A tyrosine on one of the target's helices, with an arginine right beside it, is the most recognizable feature of this site. The rest is largely leucines and acidic side chains. The target is an acyl carrier protein from Pedobacter steynii, possibly just one domain of it, and the binder is an antibody Fv.

Target: MKKLTETDLMVLDSILEACPTEKVERYLAPGASLADDLGLSRHEINLIGFTVEQELQYRGFPALTDEQILSWEKVQDIIDAVVGITAANSK

Starting design: VH: EVQLVESGGGLVQPGRSLRLSCTTSGFNIRFYRMSWFRQAPGKGLEWVGFILVAFGQVTAEYAAFVKGRFTISRDDSRSIAYLQMTSLKPEDTAVYYCSRTRLSRFRSEYWGQGTLVTVSS VL: DILMTQTPLSLSVTPGQPASISCKSSQSVVNSDGINKLYWYLQKPGQSPQLLIYEASNRASGVPERFSGSGSGTDFTLKIRRVEAEDVGVYYCMQAVQTPWTFGQGTKVEIK

Structure prediction before any mutation:
Amino acid sequence: MKKLTETDLMVLDSILEACPTEKVERYLAPGASLADDLGLSRHEINLIGFTVEQELQYRGFPALTDEQILSWEKVQDIIDAVVGITAANSK
Amino acid sequence: EVQLVESGGGLVQPGRSLRLSCTTSGFNIRFYRMSWFRQAPGKGLEWVGFILVAFGQVTAEYAAFVKGRFTISRDDSRSIAYLQMTSLKPEDTAVYYCSRTRLSRFRSEYWGQGTLVTVSS
Amino acid sequence: DILMTQTPLSLSVTPGQPASISCKSSQSVVNSDGINKLYWYLQKPGQSPQLLIYEASNRASGVPERFSGSGSGTDFTLKIRRVEAEDVGVYYCMQAVQTPWTFGQGTKVEIK
């Protein structure tokens, strides 16, 4: 069983802050499809991207790219994007 | 509206057990740390512990004075968090608060009103 | 355990005047993400604690602009630009960089 990371918790918080919908609250998991399982529109996924971007900037990391946000299909994709940014820019 | 209400406090003798309840509404407790704090009469605030569940994993942590005597648990379907206290001592006399704490950034913005536990012979 | 030391322990202030409370930690409260895990709470008489400032300098929702937090590492300050009657109570700093989460002793703020 995989250990929970600070990134896991930050991404979970960001999704819930941006889109506290009934489906998100019910089905949120790393393997959940953003569109199919969580019922999120492109606009809602972009809002999550903006919220995650604000958390990254608050911690002094680079912003996400539009290409990264557009590529997200599952919750795990968001986690992986943040891990990639924080690992590449580790202190 | 986010609400937390503690209950189950009272007068108990040393060595006895007591279970406190934190009844919540207006949010889903499965996405937060449920934290317990206490305040002895005329004293400052003290952290007791928290519980969180994320991605199917349960994490609970406790202050050193608690170890082995108190257990934090929750019933997500009923939206209740619990503090099970055993082997109670007079120094456990306090108002006990529950609070909802964010998973990240550790903001405890919502607190219950507190419930008084008095441990005395 | 991280020891949190507040000064002063008691403060009597004329309404409309500034107040300043110091909080010093026995070791750094900077988390691995670079963020100061330092929090300020107010407990008004007969009430539950309320969060004022999180992560050293961010005001919680609904907290008036007269409250501000500053500092980093081990030295932190809460300032009230113009104290109002409703600001009376006990102010606590708390660190959450590591468990156990620990509070300062509290600073009682009174009018006059």
């Amino acid at each position: 069983m995989k250990k929970l990371t600070e990134t896991d918790l930050m991404v979970l918080d960001s999704i819930l802050e941006a889109c506290p919908t009934e489906k998100v609250e019910r089905y949120l998991a790393p393997g959940a499809s953003l569109a199919d399982d969580l019922g999120l529109s492109r606009h809602e996924i972009n809002l999550i991207g903006f919220t995650v971007e604000q958390e990254l900037q608050y911690r002094g990391f680079p912003a996400l790219t539009d290409e990264q946000i557009l590529s997200w299909e599952k919750v795990q994709d968001i986690i992986d994007a943040v891990v990639g940014i924080t690992a590449a820019n580790s202190k | 509206e986010v609400q937390l209400v503690e209950s189950g406090g009272g007068l108990v003798q040393p060595g006895r057990s007591l279970r406190l309840s934190c009844t919540t509404s207006g949010f889903n407790i499965r996405f937060y740390r449920m934290s317990w704090f206490r305040q002895a009469p005329g004293k400052g605030l003290e952290w007791v512990g928290f519980i969180l569940v994320a991605f199917g994993q349960v994490t609970a942590e406790y202050a050193a004075f608690v170890k082995g005597r108190f257990t934090i648990s929750r019933d997500d379907s009923r939206s209740i968090a619990y503090l099970q206290m055993t082997s109670l001592k007079p120094e456990d006399t306090a108002v006990y608060y529950c609070s909802r704490t964010r998973l990240s950034r550790f903001r405890s913005e919502y607190w219950g009103q507190g419930t008084l536990v008095t441990v005395s012979s | 355990d991280i020891l949190m030391t507040q000064t002063p322990l008691s403060l009597s202030v004329t309404p409309g005047q500034p107040a300043s409370i110091s909080c010093k930690s026995s070791q750094s409260v900077v988390n691995s993400d670079g963020i100061n895990k330092l929090y300020w709470y107010l407990q008004k008489p007969g009430q539950s604690p309320q969060l004022l400032i999180y992560e050293a300098s961010n005001r919680a929702s609904g907290v008036p602009e007269r409250f501000s937090g500053s500092g980093s590492g081990t030295d932190f300050t809460l300032k009230i630009r113009r104290v109002e009657a409703e600001d009376v109570g006990v102010y606590y700093c708390m660190q959450a960089v590591q468990t156990p989460w620990t509070f300062g002793q509290g600073t009682k703020v009174e009018i006059k």

All structures and binding effects here are inferred by computation, and none has been observed experimentally. Numbering runs sequentially along each chain. Binder residues are marked heavy or light, and all others belong to the target.

At the start, heavy CDR-H2 covers L4, L12 and the A29/P30 loop, CDR-H3 lies across L9, D13 and E17, and the light chain meets Y58 and R59. Each candidate is built on the best design so far, called the reference, and compared with it.

Heavy L103I makes no appreciable predicted difference, so the reference stays. Isoleucine at this CDR-H3 position rests against L9 and L12 just as leucine does, and the patch seems to accept either shape. Elsewhere, heavy R105 gains a hydrogen bond to Y58, while heavy A54 loses touch with L4 and heavy F55 with D8.

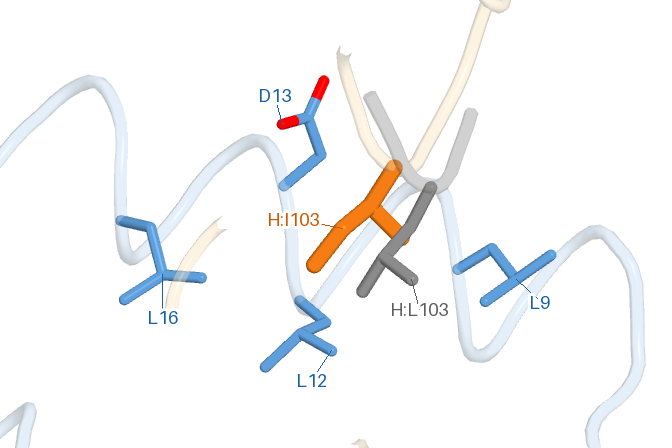
Heavy L103I beside L9, L12, D13 and L16, with the old side chain in gray, the new one in orange and target residues in blue. In every panel, a dashed line is a polar contact in that particular model; the text counts only contacts that most of the models share.

Light I35M underperforms in silico and is dropped. Both side chains at this CDR-L1 position lie against Y58 and R59, so the contacts don't explain the loss. Possibly the stiffer, branched isoleucine holds that surface better than a flexible methionine.

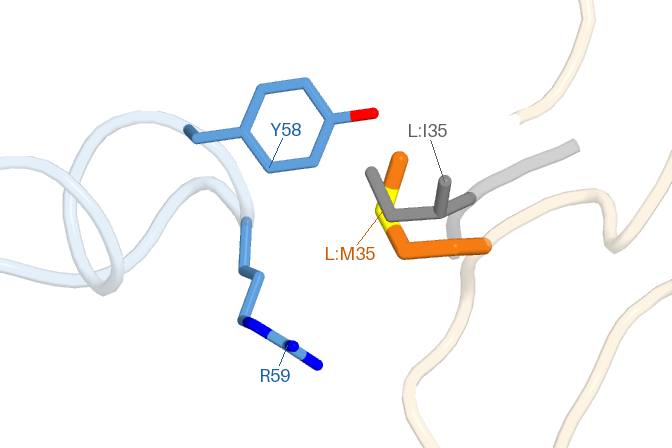
Light I35M with target Y58 and R59.

For light W101L, the predicted effect is positive, and this candidate becomes the reference. Neither residue at this CDR-L3 position makes steady contact with the target. However, heavy S104 now reaches L9, and light K37 no longer sits near the similarly charged R59. The benefit is probably indirect, with a smaller side chain letting nearby loops settle differently.

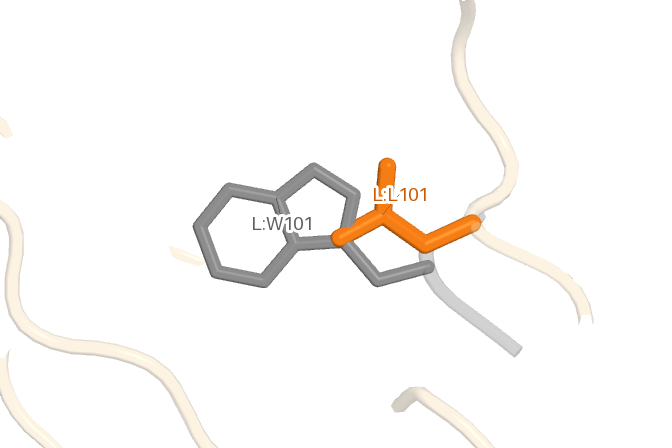
Light W101L, with no target residue close enough to be drawn.

Heavy R102K is expected to be a stronger binder and is carried forward. The CDR-H3 arginine forms salt bridges with D13 and E17, whereas lysine keeps only the E17 bridge and still leans on D13. Both supply a positive charge that suits this acidic helix. The lost bridge is hardly an explanation for the gain, though the slimmer lysine may fit more easily.

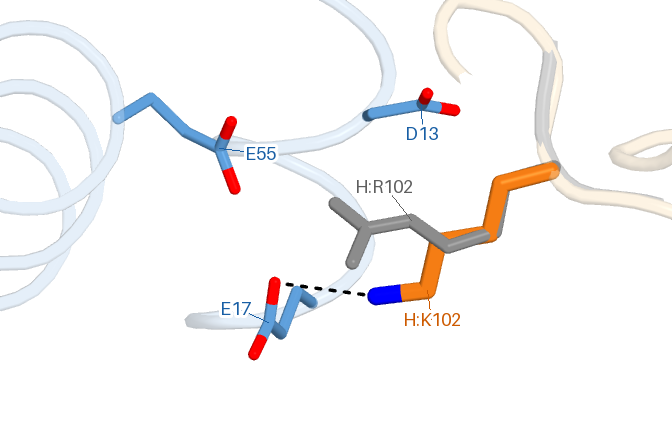
Heavy R102K with target D13, E17 and E55.

With heavy A54M + light D33H + light E55L, the design is far less likely to bind, by the model, and the changes are discarded. In the reference, heavy A54 sits against L4, light D33 forms a salt bridge with R59, and light E55 hydrogen-bonds to Y58. The candidate cannot be placed reliably on the target, so there are no new contacts to read. Removing both acids from the Y58/R59 side could be costly, as could crowding L4 with methionine, but the effects can't be separated.

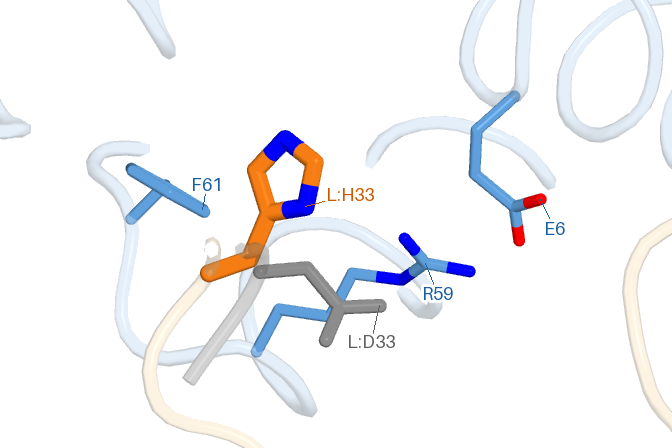
Light D33H with target E6, R59 and F61.

The predicted effect of heavy N28H + heavy T59I + heavy S104W is negative, and the reference stands. Heavy H28 keeps the hydrogen bond to E25 and adds packing, while heavy I59 turns a glancing contact with L4 into a firm one. Heavy W104 spreads onto E6, target E55 and R59 but gives up serine's side-chain hydrogen bond to D13, keeping the backbone one. That trade may be unfavorable on such a charged surface, although either of the other changes could be responsible.

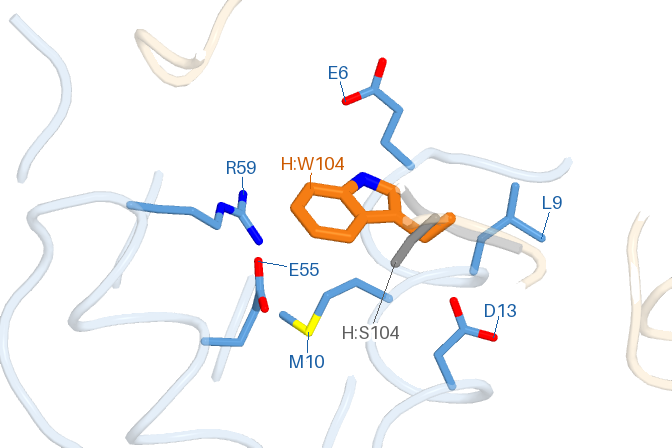
Heavy S104W with target E6, L9, M10, D13, E55 and R59.

Light D33I is expected to be a weaker binder and is not kept. The CDR-L1 aspartate pairs with R59 but sits uncomfortably near the acidic E6. Isoleucine removes that repulsion and rests on R59 and F61, at the price of the salt bridge. Light I35 and light E55 also lose their packing against Y58, which suggests that the charge pair helps position this side of the interface.

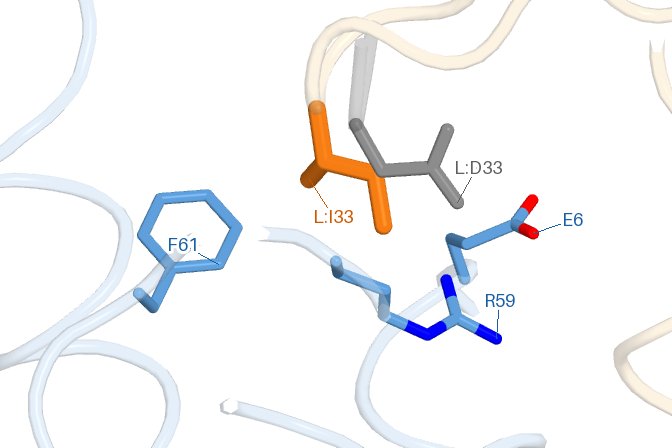
Light D33I with target E6, R59 and F61.

Heavy F31I performs about the same in silico, leaving the reference unchanged. Isoleucine in CDR-H1 covers L16 and E25 as phenylalanine does, although heavy R30 loses a hydrogen bond to the E25 backbone. An aromatic ring appears to be optional here.

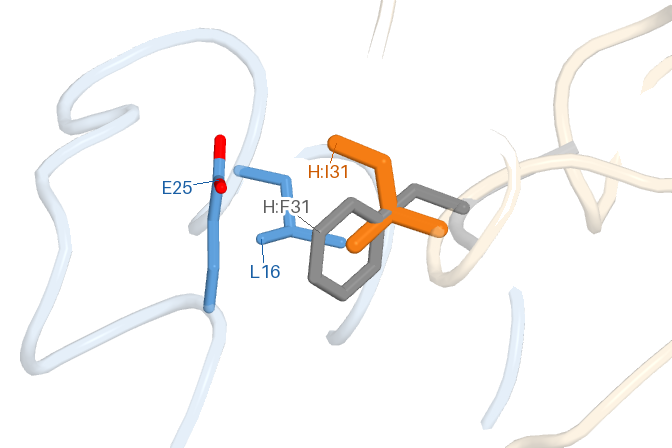
Heavy F31I with target L16 and E25.

Heavy S104R + heavy R105Y + light Y54V underperforms in silico and is set aside. Heavy R104 forms salt bridges with D13, E17 and target E55, but it also brings a positive charge close to R59. Heavy Y105 loses arginine's contacts with target E55 and Y58, light V54 loses tyrosine's faint contact with Y58, and light I35 slips off Y58 too. The new bridges, including one from heavy R30 to E25, may not make up for the thinner coverage of Y58, though no single change can be blamed.

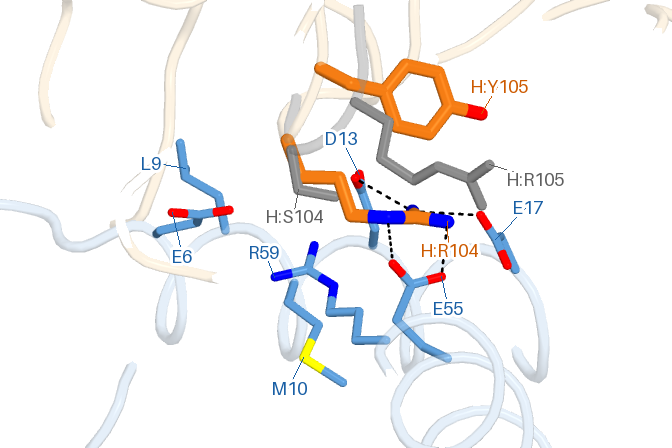
Heavy S104R + heavy R105Y with target E6, L9, M10, D13, E17, E55 and R59.

Light E55T leaves the design less likely to bind, by the model, so glutamate stays. Threonine at this CDR-L2 position still hydrogen-bonds to Y58 but no longer lies against it. Heavy R105 also loses its packing on Y58, and light N58 its hydrogen bond. The longer glutamate plausibly helps organize the group of residues around the tyrosine.

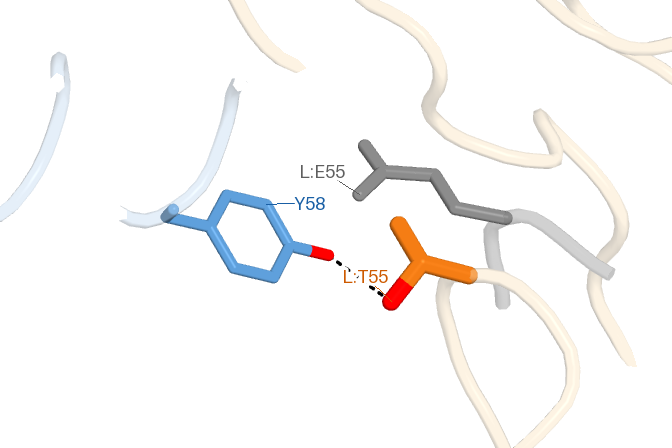
Light E55T with target Y58.

For heavy F31L the predicted effect is negative, and phenylalanine is retained. Leucine still touches L16 and E25, but heavy N28 loses its hydrogen bond to E25, heavy A54 comes off L4, and heavy Q57 lets go of the K2 backbone. Since isoleucine is tolerated, the missing ring is an unlikely cause. Leucine's particular shape may shift how the heavy loops sit.

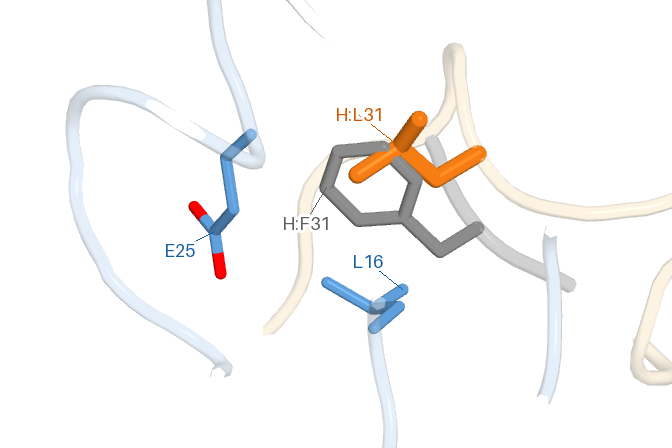
Heavy F31L with target L16 and E25.

Light Y54Q is expected to bind more weakly and is rejected. This framework tyrosine only grazes Y58, and glutamine makes no steady contact. So small a difference explains little, but the ring may support neighboring loop residues.

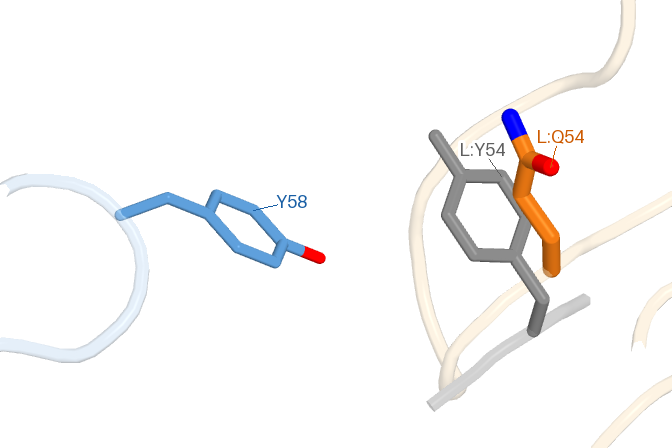
Light Y54Q with target Y58.

Heavy T101S + heavy R105N + light V29L outperforms the reference in silico and replaces it. Heavy 101 and light 29 have no steady target contact before or after. Heavy N105 has none either, so arginine's salt bridge to target E55 and its packing on Y58 disappear, along with its repulsion from R59. Light N31 gains a hydrogen bond to E6, while light E55 stops packing on Y58. Relief of the repulsion might help, but heavy R105Y also removes it in a candidate that underperforms, so the credit belongs to the set.

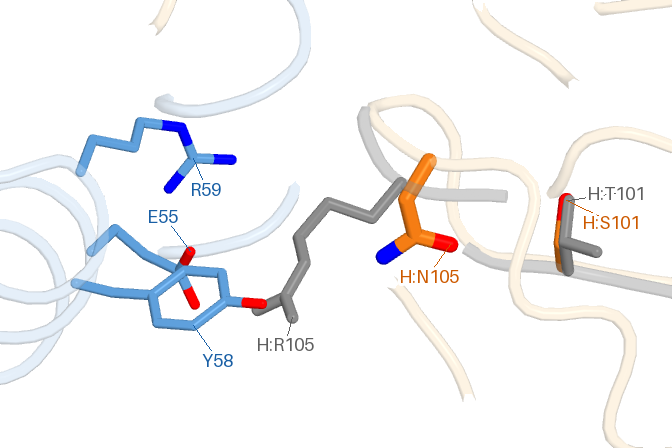
Heavy R105N + heavy T101S with target E55, Y58 and R59.

With heavy Q57N, predicted binding is essentially unchanged, and the reference keeps glutamine. The shorter CDR-H2 side chain still meets L4 but loses the hydrogen bond to the K2 backbone. That bond, near the target's N terminus, seems to contribute little.

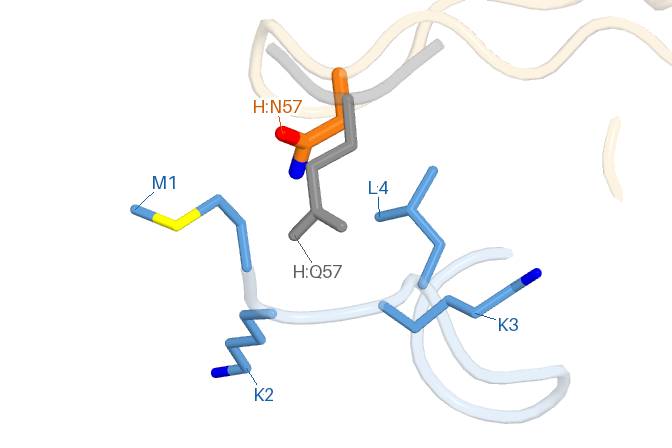
Heavy Q57N with target M1, K2, K3 and L4.

Heavy L103G is expected to be a much weaker binder and is discarded. Leucine packs against L9 and L12 and makes a backbone hydrogen bond to D13, whereas glycine merely brushes L9 and D13. Heavy A54 also loses L4, and heavy F55 loses I79. Given that isoleucine works here, the likely need is hydrophobic bulk, and glycine may loosen the loop as well.

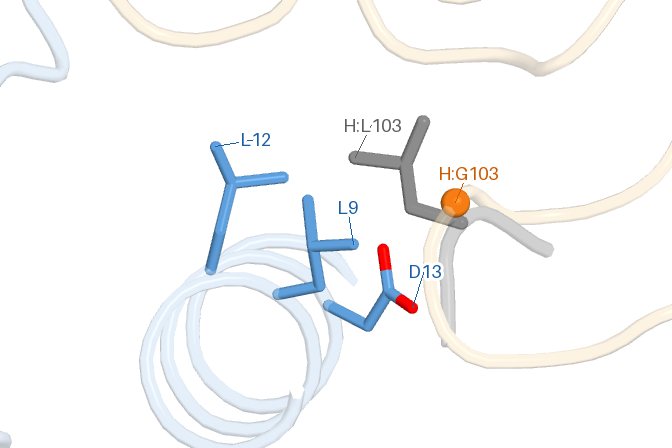
Heavy L103G with target L9, L12 and D13.

The best design overall carries heavy T101S + heavy R102K + heavy R105N + light V29L + light W101L. It far outperforms the start in silico, and its interface is predicted with confidence.

Final design: VH: EVQLVESGGGLVQPGRSLRLSCTTSGFNIRFYRMSWFRQAPGKGLEWVGFILVAFGQVTAEYAAFVKGRFTISRDDSRSIAYLQMTSLKPEDTAVYYCSRSKLSNFRSEYWGQGTLVTVSS VL: DILMTQTPLSLSVTPGQPASISCKSSQSLVNSDGINKLYWYLQKPGQSPQLLIYEASNRASGVPERFSGSGSGTDFTLKIRRVEAEDVGVYYCMQAVQTPLTFGQGTKVEIK

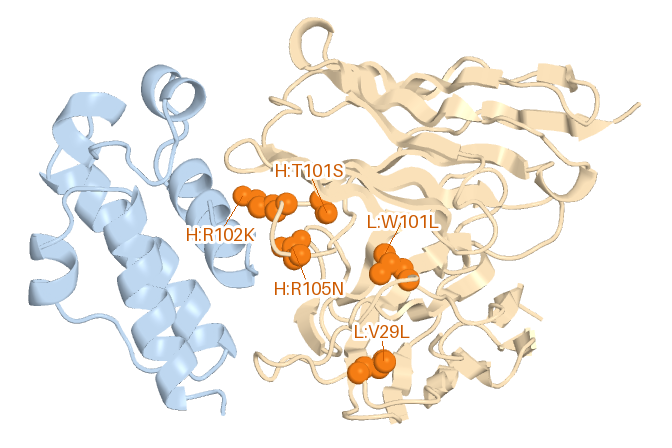
The final complex, with the target in pale blue, the binder in pale orange and side chains that differ from the start as orange spheres.

The predictions favor a hydrophobic center, with leucine or isoleucine at heavy 103 against L9 and L12. Heavy F55 covers L4, L12, A29, P30 and I79 in the final model, although it is never varied. Heavy 31 takes phenylalanine or isoleucine over L16 and E25. Along the acidic helix, lysine is preferred to arginine at heavy 102, facing E17, and the small heavy S104 hydrogen-bonds to D13. On the Y58/R59 side, the model favors an acid at light 33, isoleucine at light 35, glutamate at light 55 and tyrosine at light 54. Away from direct contact, it prefers leucine to tryptophan at light 101.

The changes to avoid, by the same predictions, are stripping the side chain from heavy 103, putting leucine at heavy 31 and removing the light-chain acids that face Y58 and R59. Bulky residues at heavy 104 are doubtful, though they appear only in combinations. Extra contacts are a poor guide on this target, since several candidates add them and still underperform in silico.